# A nanobody against the TRAM domain of RimO

The nanobody covered a patch of strands and loops on the TRAM domain of RimO, the ribosomal protein uS12 methylthiotransferase of Pseudomonas entomophila. This surface was largely acidic, with hydrophobic and aromatic side chains among its aspartates and glutamates. All structures and outcomes here were computed predictions, untested by experiment.

Target sequence: QQRIGKEIEVLIDEVEEQGSVGRSFFDAPEIDGSVFIDGDHGFKPGDKVRCRIVDADEYDMWAEPI

Starting nanobody: EVQVVESGGGLVQPGGSLRLSCAASGFSSSDILRNIGWYRQAPGNQHERVAIIYRSGIAFYPDSVKGRFTISRDNAKNTGYLQMNSLKSEDTAVYYCATSIKFSDRTIQDYWGQGTQVTVSS

A model of the two together, with the target as the first chain:
């Protein structure tokens, strides 16, 4: 999909041991949904993290910190 | 039952190369193998991720291996590969393959292999 490979900034909403959940806050996609980041990266809620979109489906996006 | 099996480890001299394989099985063709990652652990250390590749083909590496290691995947075979070149003694570790699979009920589970030893020594 066109979104895969693009860089976005993610506002972290929740942090769990297996990953974090956030949302895009720049002029980024169009999809009502969460951005998931796998793994523990030491984030805290409220952090703004530069990421690359690595996967997407109908509802969700996954991103990796860069 | 999902299985993840590593192979290709061994003893190699500094400057040498090895290619590791990671075969994932025990899930249906409708399930999605989201990512394949390689992790290593030397005695007394915590796990270090040395490569990850997503089904899109996008890959990430830490600086310690960037330029020397290359991850790839064959989606038709549900198999990932780690090409390790210019090996150094500090690359000595047990290498684990880890996968993330999305099932048709939308649950996501992580699966780890048993590990394969890589030893870089004169």
């Amino acid at each position: 999909q066109q979104r895969i490979g693009k860089e976005i900034e993610v506002l972290i909403d929740e942090v769990e041991e297996q990953g974090s959940v956030g949302r895009s806050f720049f002029d980024a996609p169009e999809i009502d949904g969460s951005v998931f980041i796998d793994g523990d990266h030491g984030f805290k809620p409220g952090d703004k993290v530069r990421c690359r979109i690595v996967d997407a489906d109908e509802y969700d996006m996954w991103a990796e910190p860069i | 039952e999902v299985q993840v099996v590593e192979s290709g480890g061994g003893l190699v001299q500094p400057g040498g190369s090895l290619r590791l394989s990671c075969a994932a099985s025990g899930f249906s063709s409708s399930d999605i193998l989201r990512n394949i990652g390689w992790y290593r652990q030397a005695p007394g250390n915590q796990h270090e991720r040395v490569a990850i590749i997503y089904r899109s083909g996008i890959a990430f590496y830490p600086d310690s291996v960037k330029g020397r290691f290359t991850i790839s995947r064959d989606n038709a075979k549900n198999t990932g590969y780690l090409q390790m070149n210019s090996l150094k003694s500090e690359d000595t570790a047990v290498y684990y393959c880890a996968t993330s699979i999305k099932f048709s009920d939308r649950t996501i589970q992580d699966y780890w292999g048993q590990g394969t030893q890589v030893t870089v020594s004169s």

Residues are numbered sequentially along each chain, without an antibody scheme. Each mutant was made from the running best and compared with it.

## CDR1 and the target's Asp38

Asn35Tyr, in CDR1, was predicted to strengthen binding. Asparagine had hydrogen-bonded to the target's Asp38, whereas tyrosine lay against it, its ring probably covering more surface. This mutant became the running best.

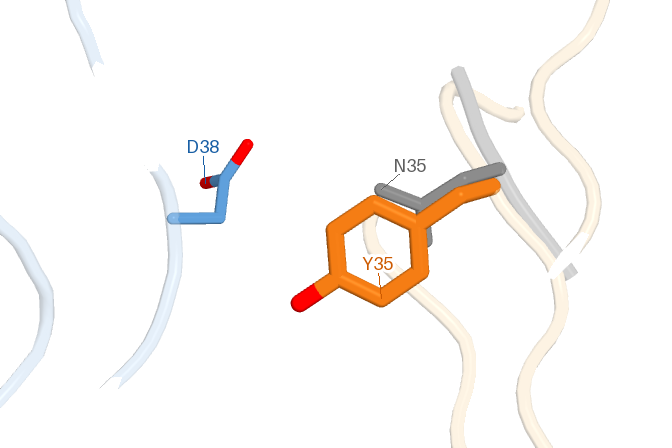
Asn35Tyr beside target Asp38, with the old side chain gray, the new one orange and the target's residues blue. Dashes in these pictures mark polar contacts in a single prediction; a bond that most other predictions lack is treated as absent in the text.

## The CDR2 region and its neighbours on the target's strands

Phe60Val in CDR2, with Ser100Ala and Ile108Val in CDR3, was predicted to weaken binding. Phenylalanine had spanned target Arg52, Val54, Glu64 and Ile66, but valine reached only Glu64. Position 100 still had no lasting contact, and 108 still grazed target Trp62. The nanobody shifted, its Arg34 trading a salt bridge with target Asp38 for bridges with Asp55 and Asp57, and its Tyr35 gaining a hydrogen bond to Asp38.

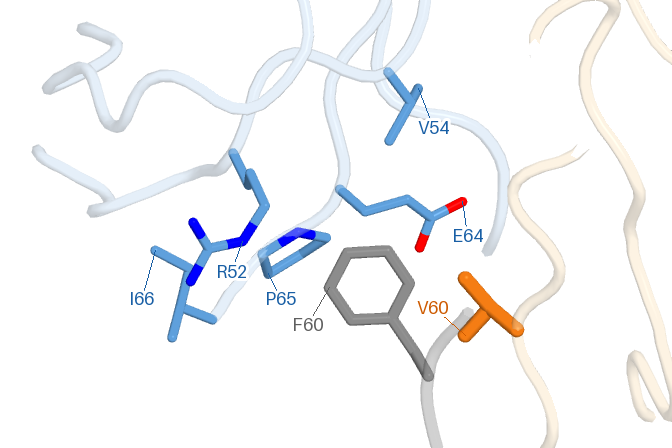
Phe60Val with target Arg52, Val54, Glu64 and Ile66.

Together, Tyr35Ser, Ile58Val and Phe60Asp greatly weakened predicted binding. The mutant could not be placed reliably, so its contacts were unknown. All three side chains shrank, plausibly costing packing such as that of binder Ile58 against target Arg52 and Val54.

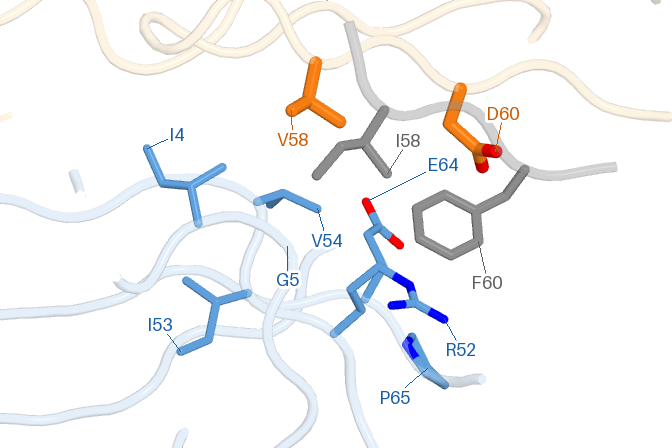
Ile58Val and Phe60Asp with target Arg52, Val54 and Glu64.

A mutant carrying Tyr54Asp, Ser56Trp and Phe60Lys was predicted to bind far more weakly. Its placement was uncertain. Binder Tyr54 had rested on target Val54 and Glu64, hydrogen-bonding to the latter, and binder Ser56 had hydrogen-bonded to the Val54 backbone. Losing these or the Phe60 ring could have mattered.

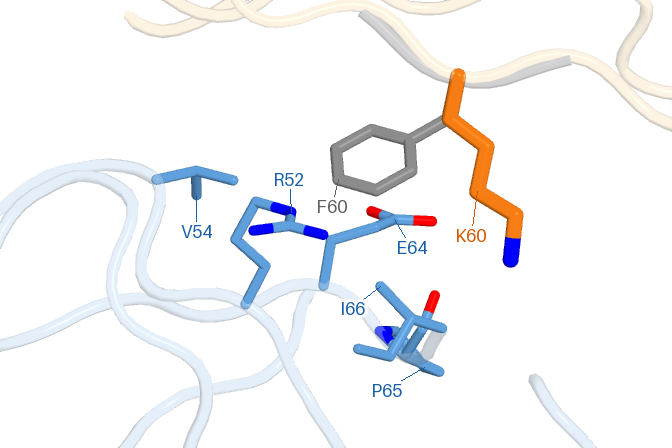
Phe60Lys, overlaid on the earlier pose, with target Arg52, Val54, Glu64 and Ile66.

Arg55Leu, in CDR2, was predicted to weaken binding sharply. Arginine had packed against target Asp55 and formed a salt bridge with it. Leucine found no lasting partner, and the hydrogen bond from binder Ser56 also vanished, suggesting that the charge pair steadied the loop in this pose.

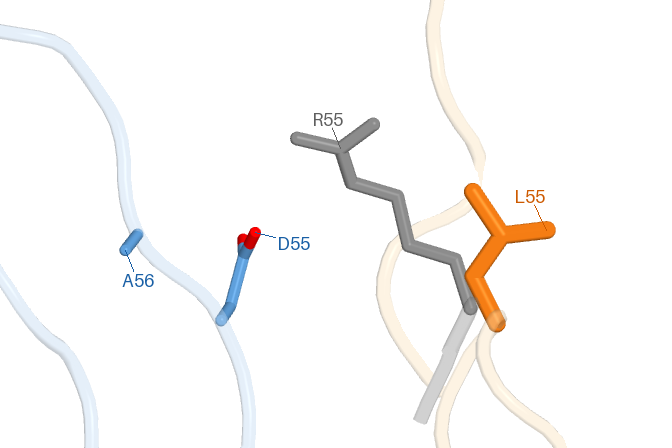
Arg55Leu with target Asp55 and Ala56.

On its own, Phe60Val weakened predicted binding. Valine again kept only target Glu64 among the ring's partners, and a new contact between binder Ser56 and target Ile4 apparently did not compensate.

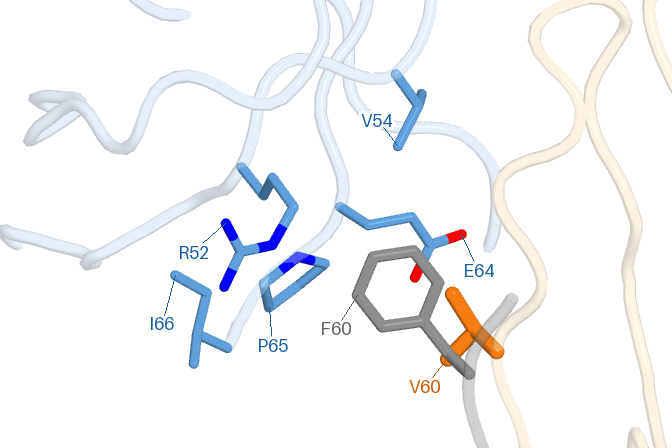
Phe60Val with target Arg52, Val54, Glu64 and Ile66.

With Tyr35Thr, Tyr54Ala and Ser56Arg, predicted binding fell steeply. No dependable arrangement emerged. The substitutions removed the rings that had covered target Asp38, Val54 and Glu64, along with the serine hydroxyl, but their effects could not be separated.

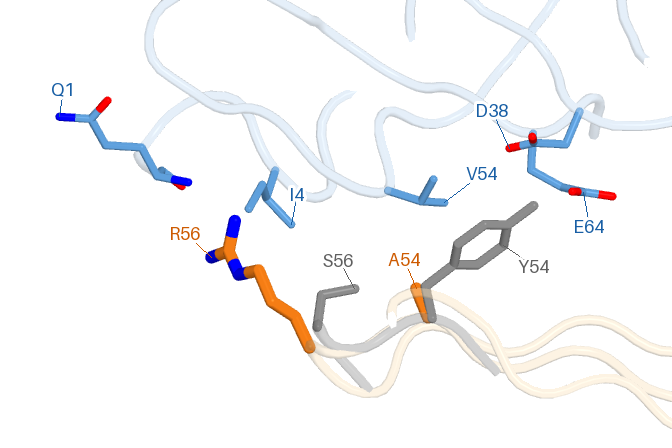
Tyr54Ala and Ser56Arg, overlaid on the earlier pose, with target Ile4, Asp38, Val54 and Glu64.

Combining Arg55Leu, Phe60Tyr and Lys102Asp was predicted to weaken binding greatly. Leucine only brushed target Asp55, and tyrosine retained target Val54 and Glu64 but lost Arg52 and Ile66. In CDR3, Lys102 had formed salt bridges with target Asp57 and Asp60, whereas aspartate put a probably repulsive charge near Asp57. Binder Arg34 switched from target Asp38 to Asp55, and binder Ile52 met Asp38.

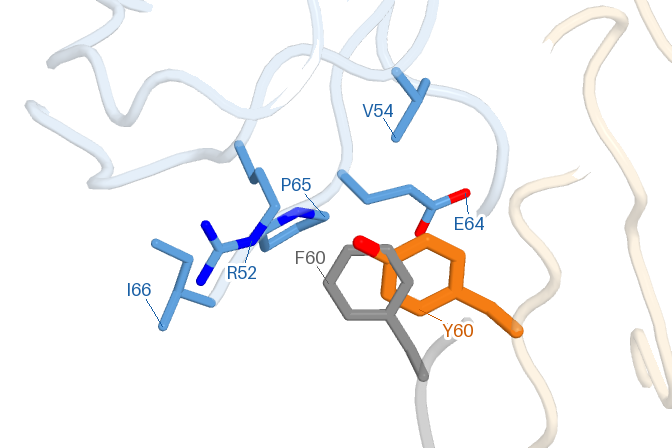
Phe60Tyr with target Arg52, Val54, Glu64 and Ile66.

Tyr35Leu, Ile58Leu and Phe60Leu made predicted binding much weaker. No trustworthy pose showed what became of the packing around target Asp38 and Val54. Hydrophobic character alone seemed insufficient at one or more of these positions.

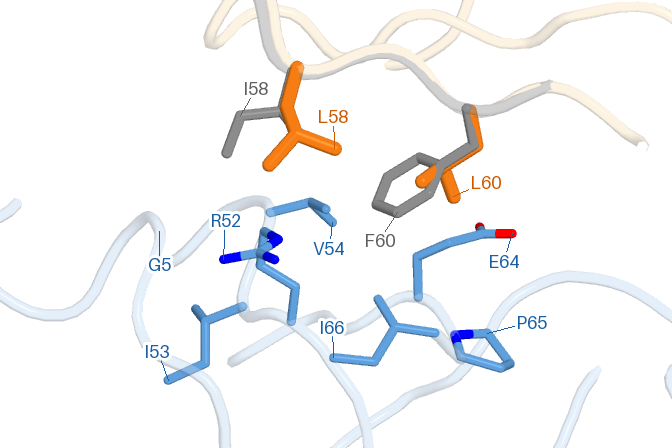
Phe60Leu and Ile58Leu, overlaid on the earlier pose, with target Arg52, Val54, Glu64 and Ile66.

For Tyr54Phe, Arg55Gln and Phe60Leu, the prediction was a large loss of binding. The new contacts were uncertain, but the mutant lacked the hydroxyl that had bonded to target Glu64, the charge that had paired with target Asp55 and the ring at binder position 60.

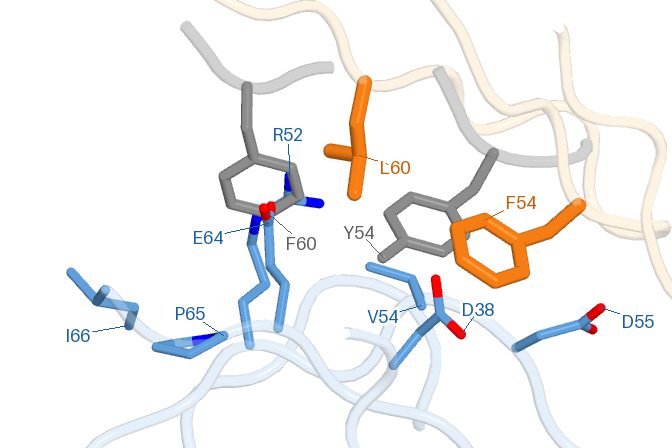
Tyr54Phe and Phe60Leu with target Arg52, Val54, Asp55 and Glu64.

## Side chains facing the target's Asp38, Val54 and Glu64

Tyr35Ala was predicted to weaken binding severely. A methyl group replaced the side chain that had lain on target Asp38, and the nanobody could no longer be positioned confidently. Together with Asn35Tyr, this suggested that the site favored a large ring.

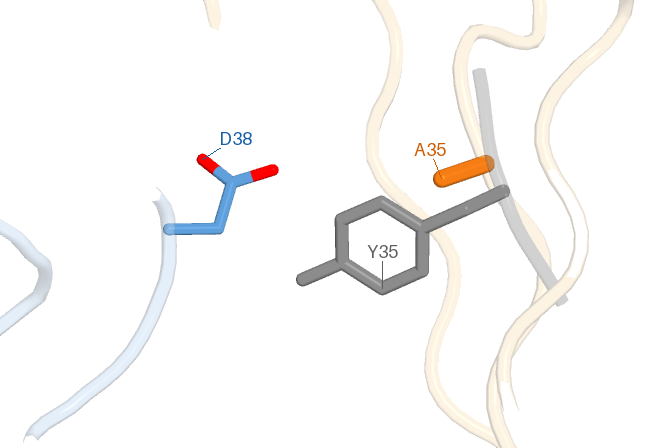
Tyr35Ala with target Asp38.

Ser56Asp brought a steep drop in predicted binding. Serine had hydrogen-bonded to the backbone of target Val54. Aspartate lacks its hydroxyl donor and adds negative charge near an acidic surface, a plausible explanation that no reliable structure was available to support.

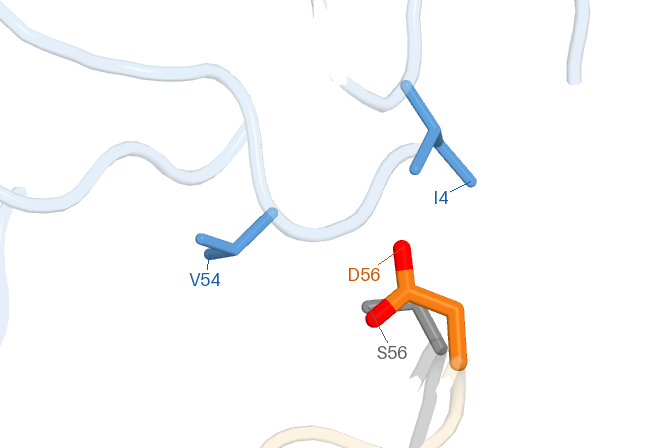
Ser56Asp, overlaid on the earlier pose, with target Ile4 and Val54.

After Phe60Asn, binding was predicted to be far weaker. The pose was unresolved. Since valine had cost less, the patch around target Val54 and Ile66 probably preferred a nonpolar partner.

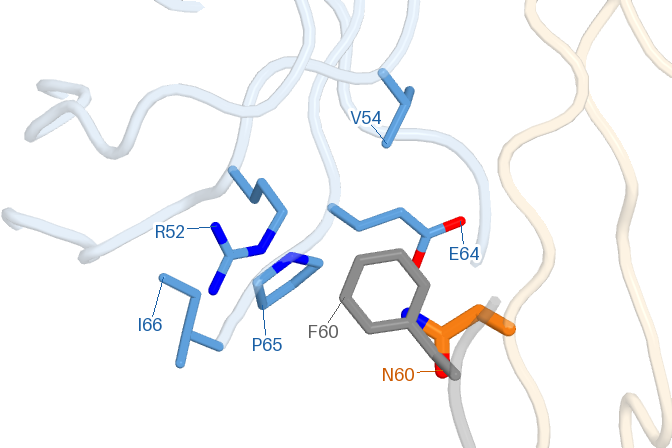
Phe60Asn with target Arg52, Val54, Glu64 and Ile66.

## The CDR loops around the target's Asp55 and Asp57

Arg55Leu, Phe60Val and Ile108Val together were predicted to strengthen binding, and all were carried forward with Tyr35 as the running best. Leu55 only skimmed target Asp55, and Val60 touched only target Glu64. Where Ile108 had grazed target Trp62, however, Val108 settled against target Phe36. The nanobody shifted, its Arg34 leaving target Asp38 for salt bridges with Asp55 and Asp57, while its Tyr35 hydrogen-bonded to Asp38.

Arg55Leu and Phe60Val had each weakened predicted binding alone, so context mattered. Binder Arg34 may have taken over the charge pairing of Arg55. Yet similar rearrangements had accompanied Phe60Val, Ser100Ala and Ile108Val, so the shift alone did not explain the gain.

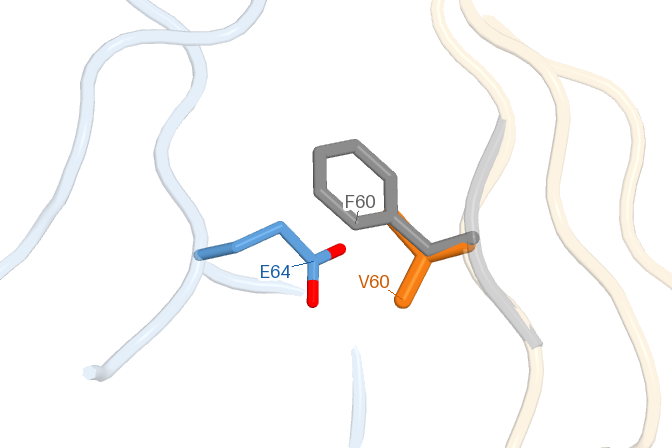
Phe60Val with target Glu64, the old binder overlaid on the new pose.

Arg34Asn, Lys102Arg and Arg106Trp were jointly predicted to weaken binding greatly. Arg102 preserved the salt bridges to target Asp57 and Asp60, and Trp106 stayed against target Tyr59. Asn34 still met target Trp62 but lost the bridges to Asp55 and Asp57. That loss was the likeliest cause, although it was not tested alone. New backbone hydrogen bonds from binder Leu55 and Ser56 to target Asp55 did not offset the changes.

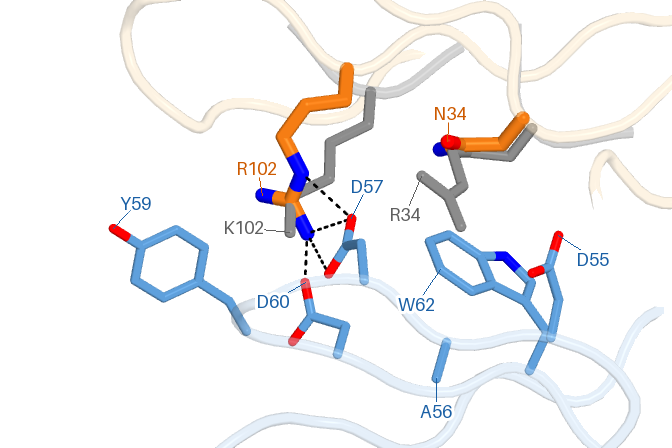
Lys102Arg and Arg34Asn with target Asp55, Asp57, Asp60 and Trp62.

Leu55Pro left predicted binding much weaker. Proline packed against target Asp55, which leucine had only skimmed, and the binder's framework Arg49 gained a hydrogen bond to the backbone of target Asp38. These contacts did not explain the loss, though proline may have constrained the loop unfavorably.

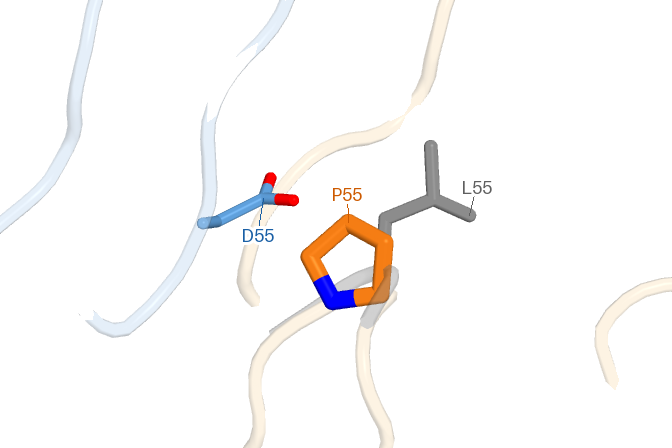
Leu55Pro with target Asp55.

## The whole interface

The best design carried Asn35Tyr, Arg55Leu, Phe60Val and Ile108Val. It was predicted to bind far more strongly than the starting nanobody, with moderate confidence in the modelled interface.

Final nanobody: EVQVVESGGGLVQPGGSLRLSCAASGFSSSDILRYIGWYRQAPGNQHERVAIIYLSGIAVYPDSVKGRFTISRDNAKNTGYLQMNSLKSEDTAVYYCATSIKFSDRTVQDYWGQGTQVTVSS

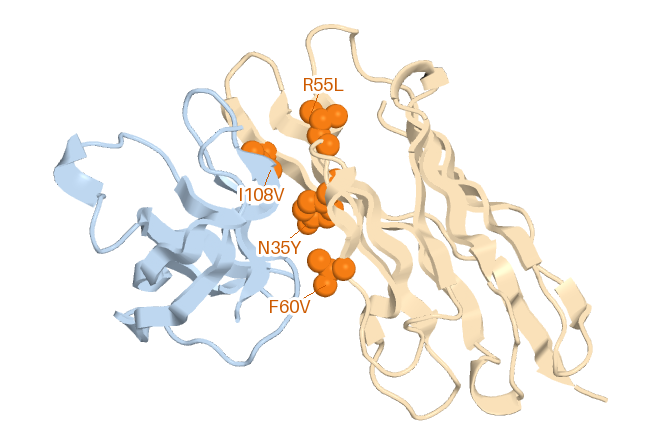
The final complex, with the target pale blue, the binder pale orange and side chains that differ from the start as orange spheres.

The predictions favored positive side chains facing the target's carboxylates: binder Arg34 at Asp55 and Asp57, binder Lys102 at Asp57 and Asp60, and binder Arg49 at Asp38 and Glu64. They also favored tyrosine at binder position 35, against target Asp38 and Trp62, and a small hydrogen-bonding serine at 56. Binder Tyr54 and Ile58 covered target Val54, and binder Val108 met target Phe36, although these positions were only changed in combinations.

The predictions disfavored acidic residues facing this surface, small side chains at binder position 35, proline at 55 and small polar residues at 60. Positions 55 and 60 were best judged with their surroundings: arginine and phenylalanine suited the earlier pose, while leucine and valine were favored only together and alongside Val108.